Mutations in a minibinder against a Flavobacteriaceae four helix bundle protein

The starting design is an 87-residue helical minibinder that lays its first helix along the target, a four helix bundle protein from Flavobacteriaceae. All complexes described here are models, and the binding outcomes are predicted from them rather than measured.

Target sequence: MFSYEKLNVWQKARELSVKIYKSTKDFSSEEKFGLTSQMRRAAVSISSNIAEGTGRHSFKDKARFTEIAYSSALELLNQLILSKDLEFLSYEI

Starting binder sequence: MLEELIEILEILQIDFIEIILAKYEDGDEDPDDVIEELENALEFSKAFIEAIEEADKDNGDFPDFSELLKKLKEYMDTILDNLKKLK

Predicted complex (target, then binder):
Amino acid sequence: MFSYEKLNVWQKARELSVKIYKSTKDFSSEEKFGLTSQMRRAAVSISSNIAEGTGRHSFKDKARFTEIAYSSALELLNQLILSKDLEFLSYEI
Amino acid sequence: MLEELIEILEILQIDFIEIILAKYEDGDEDPDDVIEELENALEFSKAFIEAIEEADKDNGDFPDFSELLKKLKEYMDTILDNLKKLK
Repeated sequence: MFSYEKLNVWQKARELSVKIYKSTKDFSSEEKFGLTSQMRRAAVSISSNIAEGTGRHSFKDKARFTEIAYSSALELLNQLILSKDLEFLSYEI
Repeated sequence: MLEELIEILEILQIDFIEIILAKYEDGDEDPDDVIEELENALEFSKAFIEAIEEADKDNGDFPDFSELLKKLKEYMDTILDNLKKLK
């Protein structure tokens, strides 16, 4: 059952995905299949797995999708730090 | 983006713990499997905290690391508290 709190975090994850797509738009073409692709995939995975988990009935399935969403969020965090270290992203993004 | 991601991480951490505890209370799962999931989460969190602390040492001007580390350490403490109750 989709809860109000899970709807809120799902919407935050969707908004973050839009920001990631906009922020990576100007990454070099050589990063198209590297960091750009990985960041966009990780960002979409967060909201997708939150939504998938809300549609599950068993706690075992819910936990699995929450774990995937959490792991995707950590992956994106690492990629954001790397993007700032490489100066692909401005400090203000 | 980083602050928003930290908020998402915090919510997912809380949700994960609540779901794991519900699995345990539901009784359909082997309690040892639930304990193992918490132990894996603890070990992963510890390794990630160490990685962030090392990155912070090299990039002392990244202002959101302090809040991220605080939330990760609180998560670790929550896992430890629940492991103590289940064991």

Binder Leu5, Ile8, Leu9 and Leu12 cover a largely hydrophobic target surface that includes Leu16, Tyr70, Ala73 and Leu77. Alongside them, binder Glu4, Glu7 and Asp15 form salt bridges with target Lys19, Lys12 and Lys6, respectively. The binder's second and third helices add contacts around target Leu74, Leu77 and Ile81. Each design is made from, and compared with, the best one so far, called the reference. All mutations are in the binder.

Following Asp15Phe and Asn59Lys, the complex is predicted to be less stable. Phe15 touches target Lys6, Val9 and Thr66 but cannot keep the aspartate's salt bridge to Lys6 or hydrogen bond to Thr66. Binder position 59, in a loop, loses only a marginal contact with target Asp85. The lost polar bonds are the likelier cause, although the mutations are not separated.

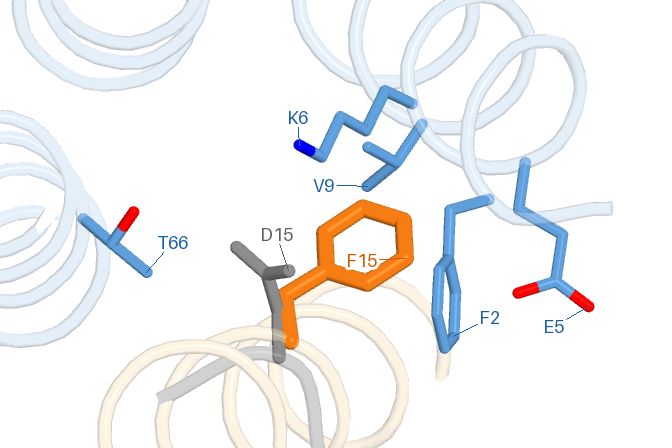
Asp15Phe, with the old side chain in gray, the new one in orange and target residues including Lys6, Val9 and Thr66 in blue. Throughout, dashed lines are the polar contacts of just the one model drawn; the description keeps to bonds found in a majority of the models.

The complex formed by the binder bearing Leu5Gln is predicted to be looser than with the reference. Glutamine hydrogen bonds to the backbone of target Ala73 and stays against Leu76 and Leu77, but no longer reaches Leu16. The new bond probably does not repay the cost of placing an amide among leucines.

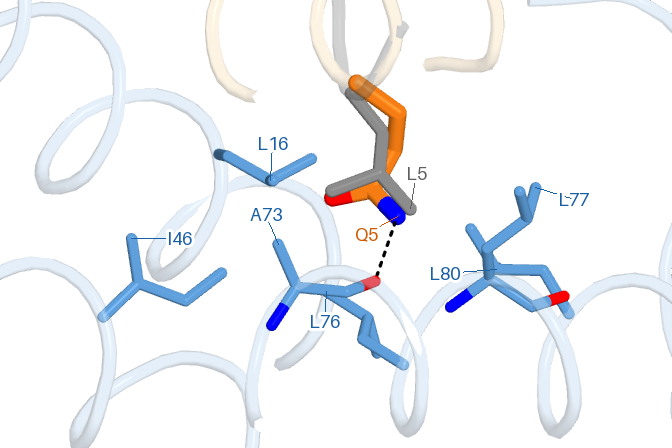
Leu5Gln with target Leu16, Ala73, Leu76 and Leu77.

In the model, Leu68Ala leaves the binder no better or worse at binding. Alanine at this third-helix position still touches target Leu77, suggesting that leucine's extra bulk adds little.

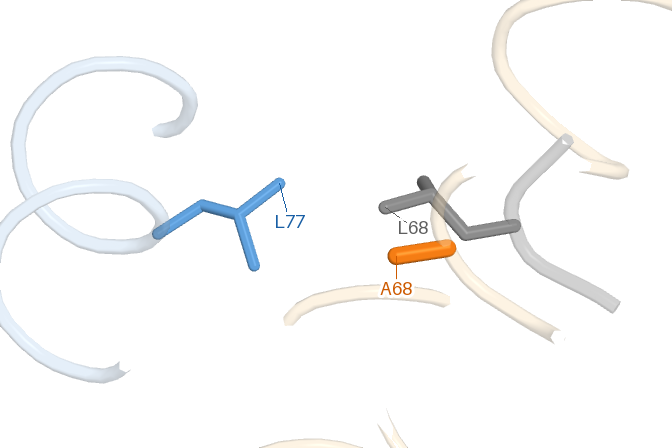
Leu68Ala with target Leu77.

With Asp15Glu and Phe16Glu, the complex is expected to form about as readily. Glu15 preserves the salt bridge to target Lys6 and touches Thr66 without the hydrogen bond. Binder residue 16 trades contacts with target Thr66 and Glu67 for Tyr70. Keeping an acid at position 15 may help explain the tolerance.

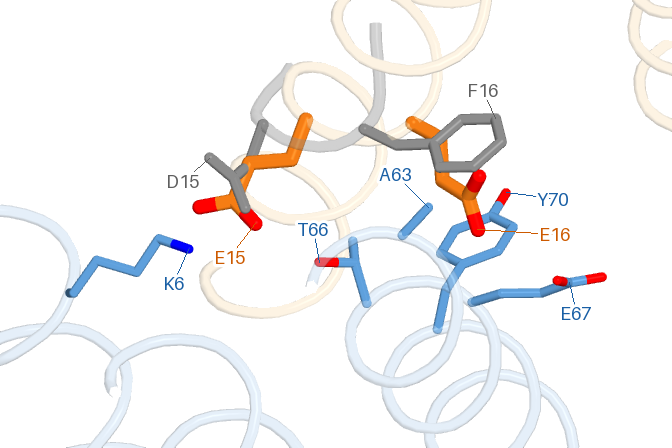
Asp15Glu and Phe16Glu with target Lys6, Thr66, Glu67 and Tyr70.

Following Met1Arg and Phe62Glu, the predicted complex is far less stable, and the binder can no longer be placed reliably. In the reference, Met1 rests against target Leu16, Lys19, Ile20, Leu80 and Ile93, and binder Phe62 against target Ile81 and Lys84. Charges plausibly suit these mostly nonpolar sites poorly, but either loop mutation could be responsible.

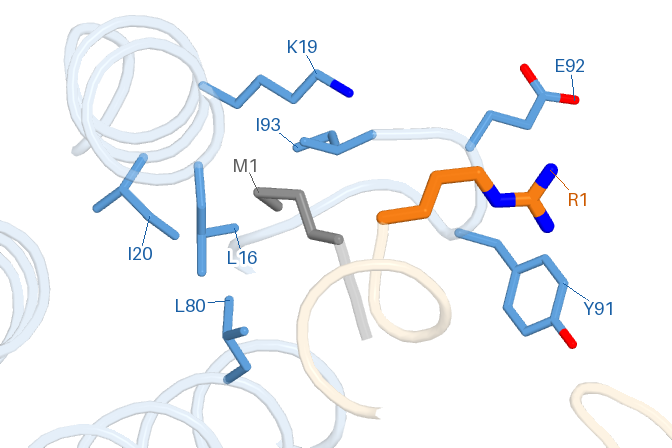
Met1Arg with target Leu16, Lys19, Ile20, Leu80 and Ile93.

The binder bearing Leu5Glu and Leu72Lys forms a looser modeled complex than the reference does. Glu5 keeps the leucine's neighbors and adds target Leu80, while binder residue 72 only grazes target Tyr70 before and after. Binder Phe44 and Phe65 lose their contacts with target Leu74 and Ile81. As with glutamine, burying a polar group at position 5 is the probable cost.

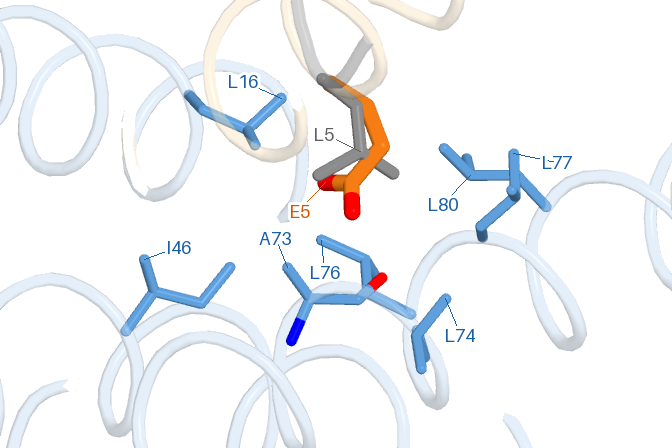
Leu5Glu with target Leu16, Ala73, Leu76, Leu77 and Leu80.

In the model, Leu9Met with Phe48Ile appears to leave binding about the same. Met9 retains target Ala73 and Leu74 but loses Tyr70, and binder Ile48 retains target Leu74 but loses Leu77. New contacts from binder Leu12 and Phe16 to target Thr66 and Ala63 may compensate.

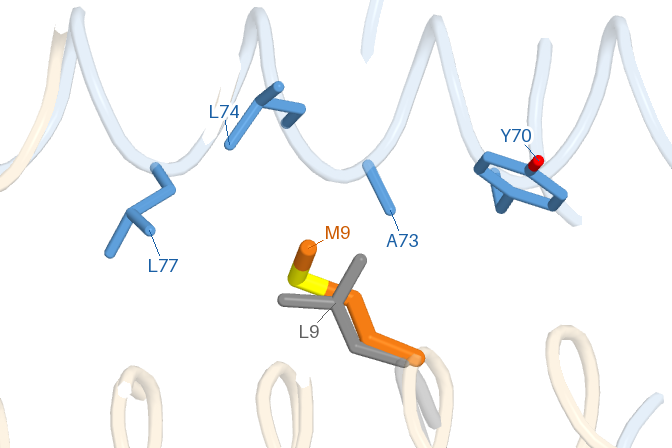
Leu9Met with target Tyr70, Ala73, Leu74 and Leu77.

With Leu68Ile, the complex is predicted to form about as readily. Isoleucine maintains the contact with target Leu77, and binder Tyr75 now meets target Tyr70. Position 68 seems indifferent among the aliphatic side chains tried, and the starting design remains the reference.

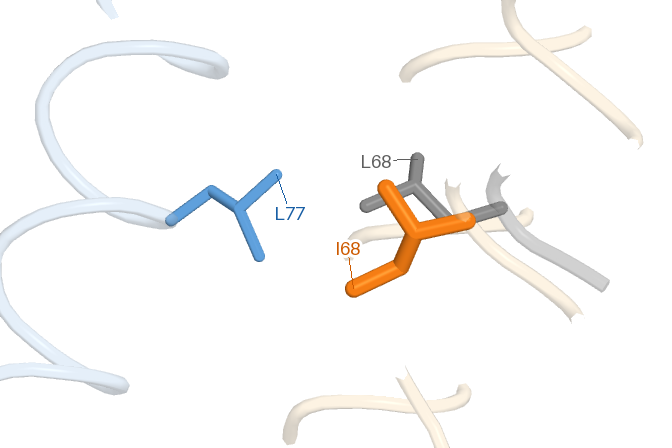
Leu68Ile with target Leu77.

Following Ile19Glu, the computed complex is more stable, and this design becomes the reference. The isoleucine lies against target Phe59, Lys62 and Ala63. Glutamate keeps the latter two while adding a salt bridge to target Lys6 and a hydrogen bond to Thr66. These bonds apparently outweigh the changes at binder Asp15, which loses its own hydrogen bond to target Thr66 and now sits near the like-charged target Glu5.

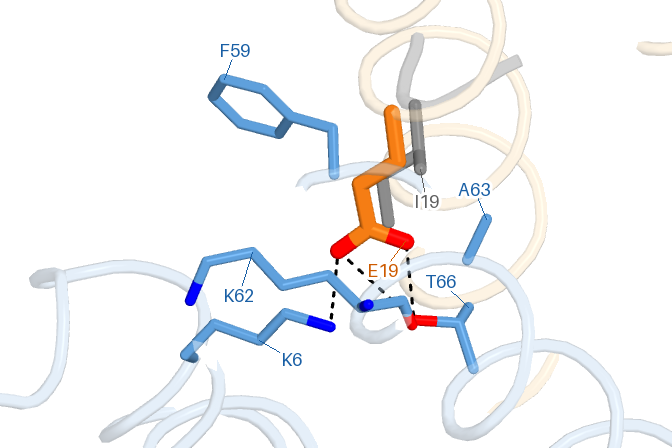
Ile19Glu with target Lys6, Phe59, Lys62, Ala63 and Thr66.

The complex formed by the binder bearing Glu7Lys and Leu12Met is expected to be looser than with the new reference. Reversing the charge at position 7 removes the salt bridge to target Lys12. Binder Met12 retains target Ile50, Ala69 and Tyr70 but loses Val9 and Thr66, and the bridge from binder Asp15 to target Lys6 also disappears. Weaker charge pairing and a poorer fit could both contribute.

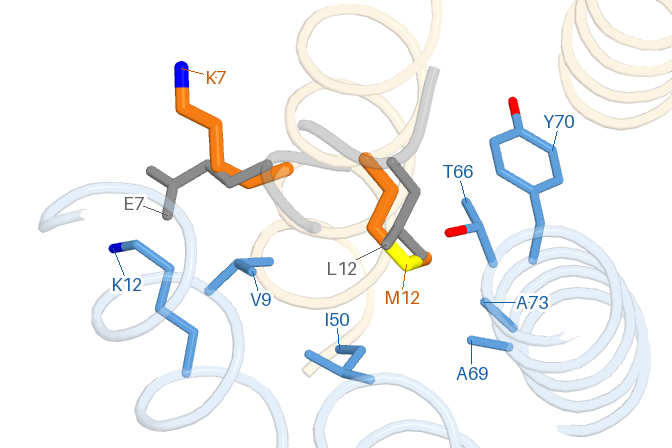
Leu12Met and Glu7Lys with target Val9, Lys12, Ile50, Ala69 and Tyr70.

In the model, Ile8Ser leaves the binder far worse at binding. Isoleucine fits among target Val9, Lys12, Ala13 and Leu16, whereas the small, polar serine only brushes Val9 and Lys12. The binder shifts, and its Leu9, Leu12 and Gln13 lose interactions, which suggests that Ile8 anchors the first helix.

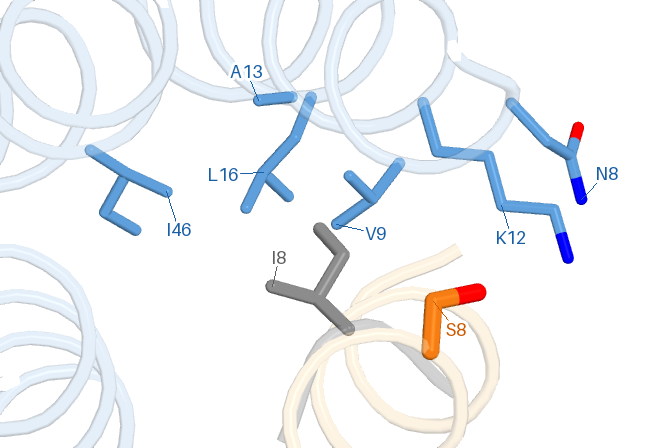
Ile8Ser with target Val9, Lys12, Ala13 and Leu16.

With Ala22Met, the complex is expected to form about as readily. Either side chain at this site late in the first helix touches target Phe59, and the longer one finds no additional partner.

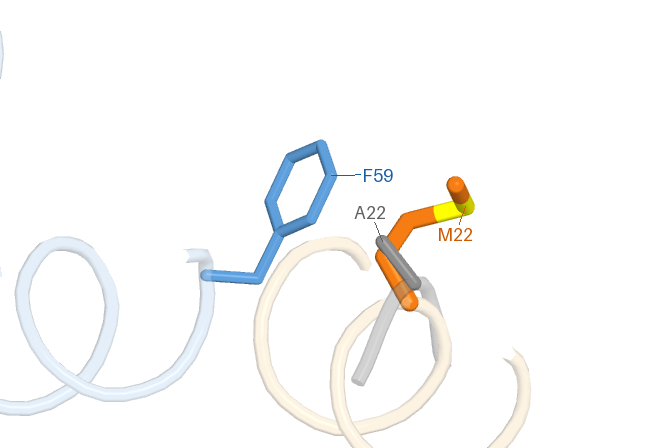
Ala22Met with target Phe59.

Following Gln13Ser and Phe44Leu, the predicted complex is more stable, and both mutations join Ile19Glu in the reference. Ser13 stays against target Tyr70 without the glutamine's hydrogen bond, while residue 44, in the binder's second helix, moves its contact from target Leu74 to Tyr70. Binder Leu9 gains target Leu77, binder Phe16 gains target Tyr70, and binder Asn40 hydrogen bonds to target Glu67. Together, the smaller side chains may let both helices settle more closely.

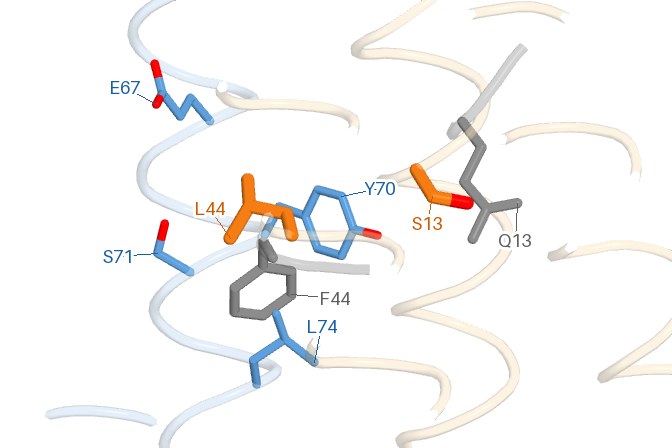
Phe44Leu and Gln13Ser, with the old binder laid onto the new pose, beside target Glu67, Tyr70, Ser71 and Leu74.

The binder bearing Leu9Met, now as the only change, is predicted to form a far looser complex than the reference does. Methionine touches the same target residues as leucine, namely Tyr70, Ala73, Leu74 and Leu77. Binder Phe16 loses target Tyr70, but the contacts do not explain so large an effect. The earlier tolerance of Met9 may have depended on Phe48Ile or on the older reference.

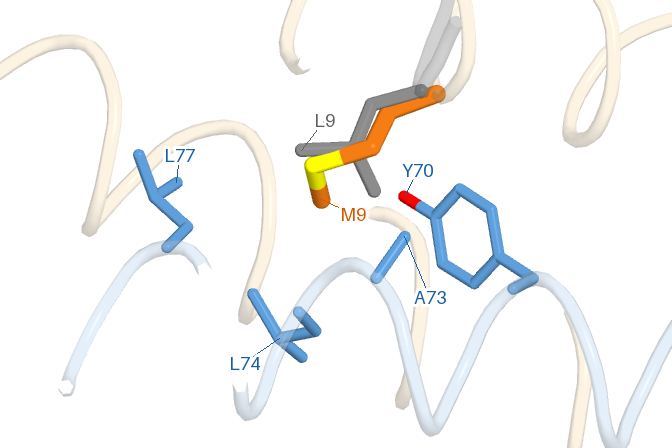
Leu9Met with target Tyr70, Ala73, Leu74 and Leu77.

In the model, Glu4Leu appears to leave the binder worse at binding. Leucine spreads across target Lys12, Glu15, Leu16 and Lys19 but gives up the salt bridge to Lys19, and binder Leu9 and Phe16 lose their recently gained contacts. This charged stretch of the target seems to favor an acid over broader nonpolar contact.

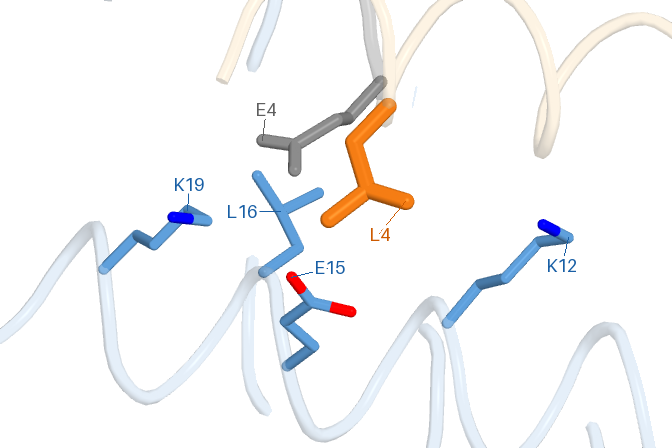
Glu4Leu with target Lys12, Glu15, Leu16 and Lys19.

With Leu2Ala and Leu5Thr, the complex is expected to form far less readily. Position 2 makes only glancing contact either way, whereas Thr5 keeps target Ala73 and Leu77 but falls short of Leu16 and Leu76. A shorter, more polar residue 5 is the likelier cause, consistent with the other replacements there, although Leu2Ala may contribute.

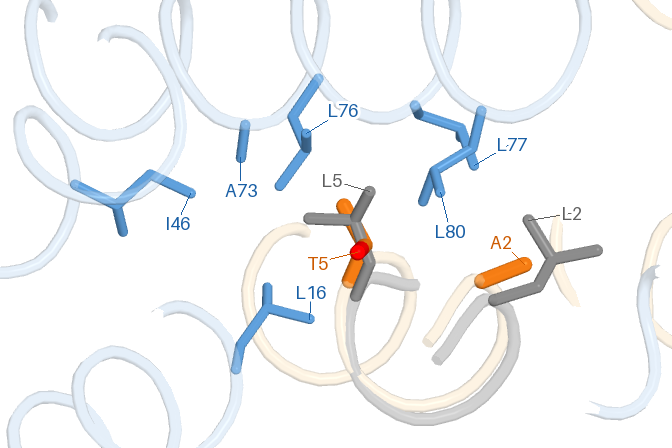
Leu5Thr and Leu2Ala with target Leu16, Ala73, Leu76, Leu77 and Leu80.

Following Ser45Ala and Ala55Leu, the computed complex is more stable, and both second-helix mutations are kept. Residue 45 scarcely reaches target Tyr70 in either form. Leu55 maintains the alanine's contact with target Ile81 and extends to Tyr91. The added hydrophobic coverage is a plausible cause, though neither mutation is tested alone.

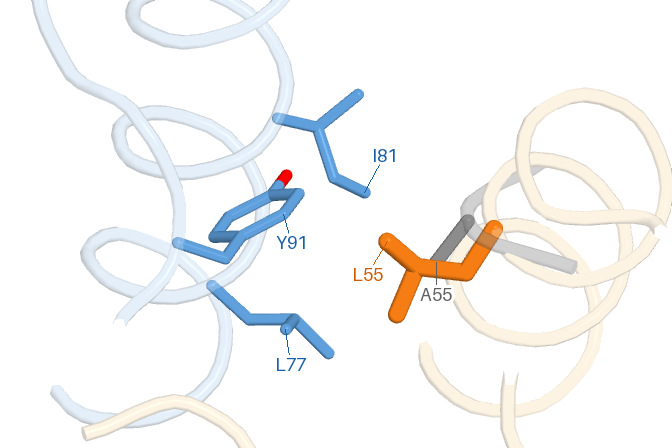
Ala55Leu with target Leu77, Ile81 and Tyr91.

This design is the best overall. It carries Gln13Ser, Ile19Glu, Phe44Leu, Ser45Ala and Ala55Leu, has a confidently modeled interface, and is predicted to bind far better than the starting design.

Final binder sequence: MLEELIEILEILSIDFIEEILAKYEDGDEDPDDVIEELENALELAKAFIEAIEELDKDNGDFPDFSELLKKLKEYMDTILDNLKKLK

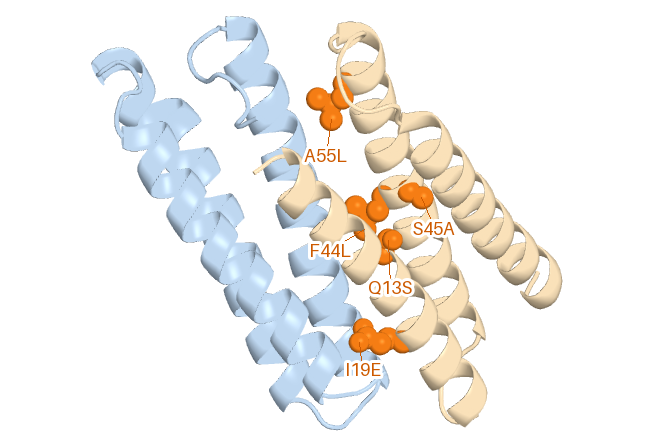
The whole final complex, with the target in pale blue, the binder in pale orange and side chains that differ from the start as orange spheres.

The predictions favor a binder whose first helix presents large aliphatic side chains, Leu5, Ile8, Leu9 and Leu12, to the target surface around Leu16, Tyr70, Ala73 and Leu77. Acids at binder positions 4, 7, 15 and 19 complement the flanking target lysines, with single mutations supporting Glu4 and Glu19. Smaller residues at binder positions 13 and 44 are favored as a pair around target Tyr70, as is binder Leu55, together with Ala45, reaching toward target Ile81 and Tyr91. Binder positions 22 and 68 tolerate the nonpolar alternatives tried. The predictions disfavor polar residues at positions 5 and 8, methionine at 9 in the improved interface, charges placed together at 1 and 62, and designs that give up the salt bridges to the target's lysines.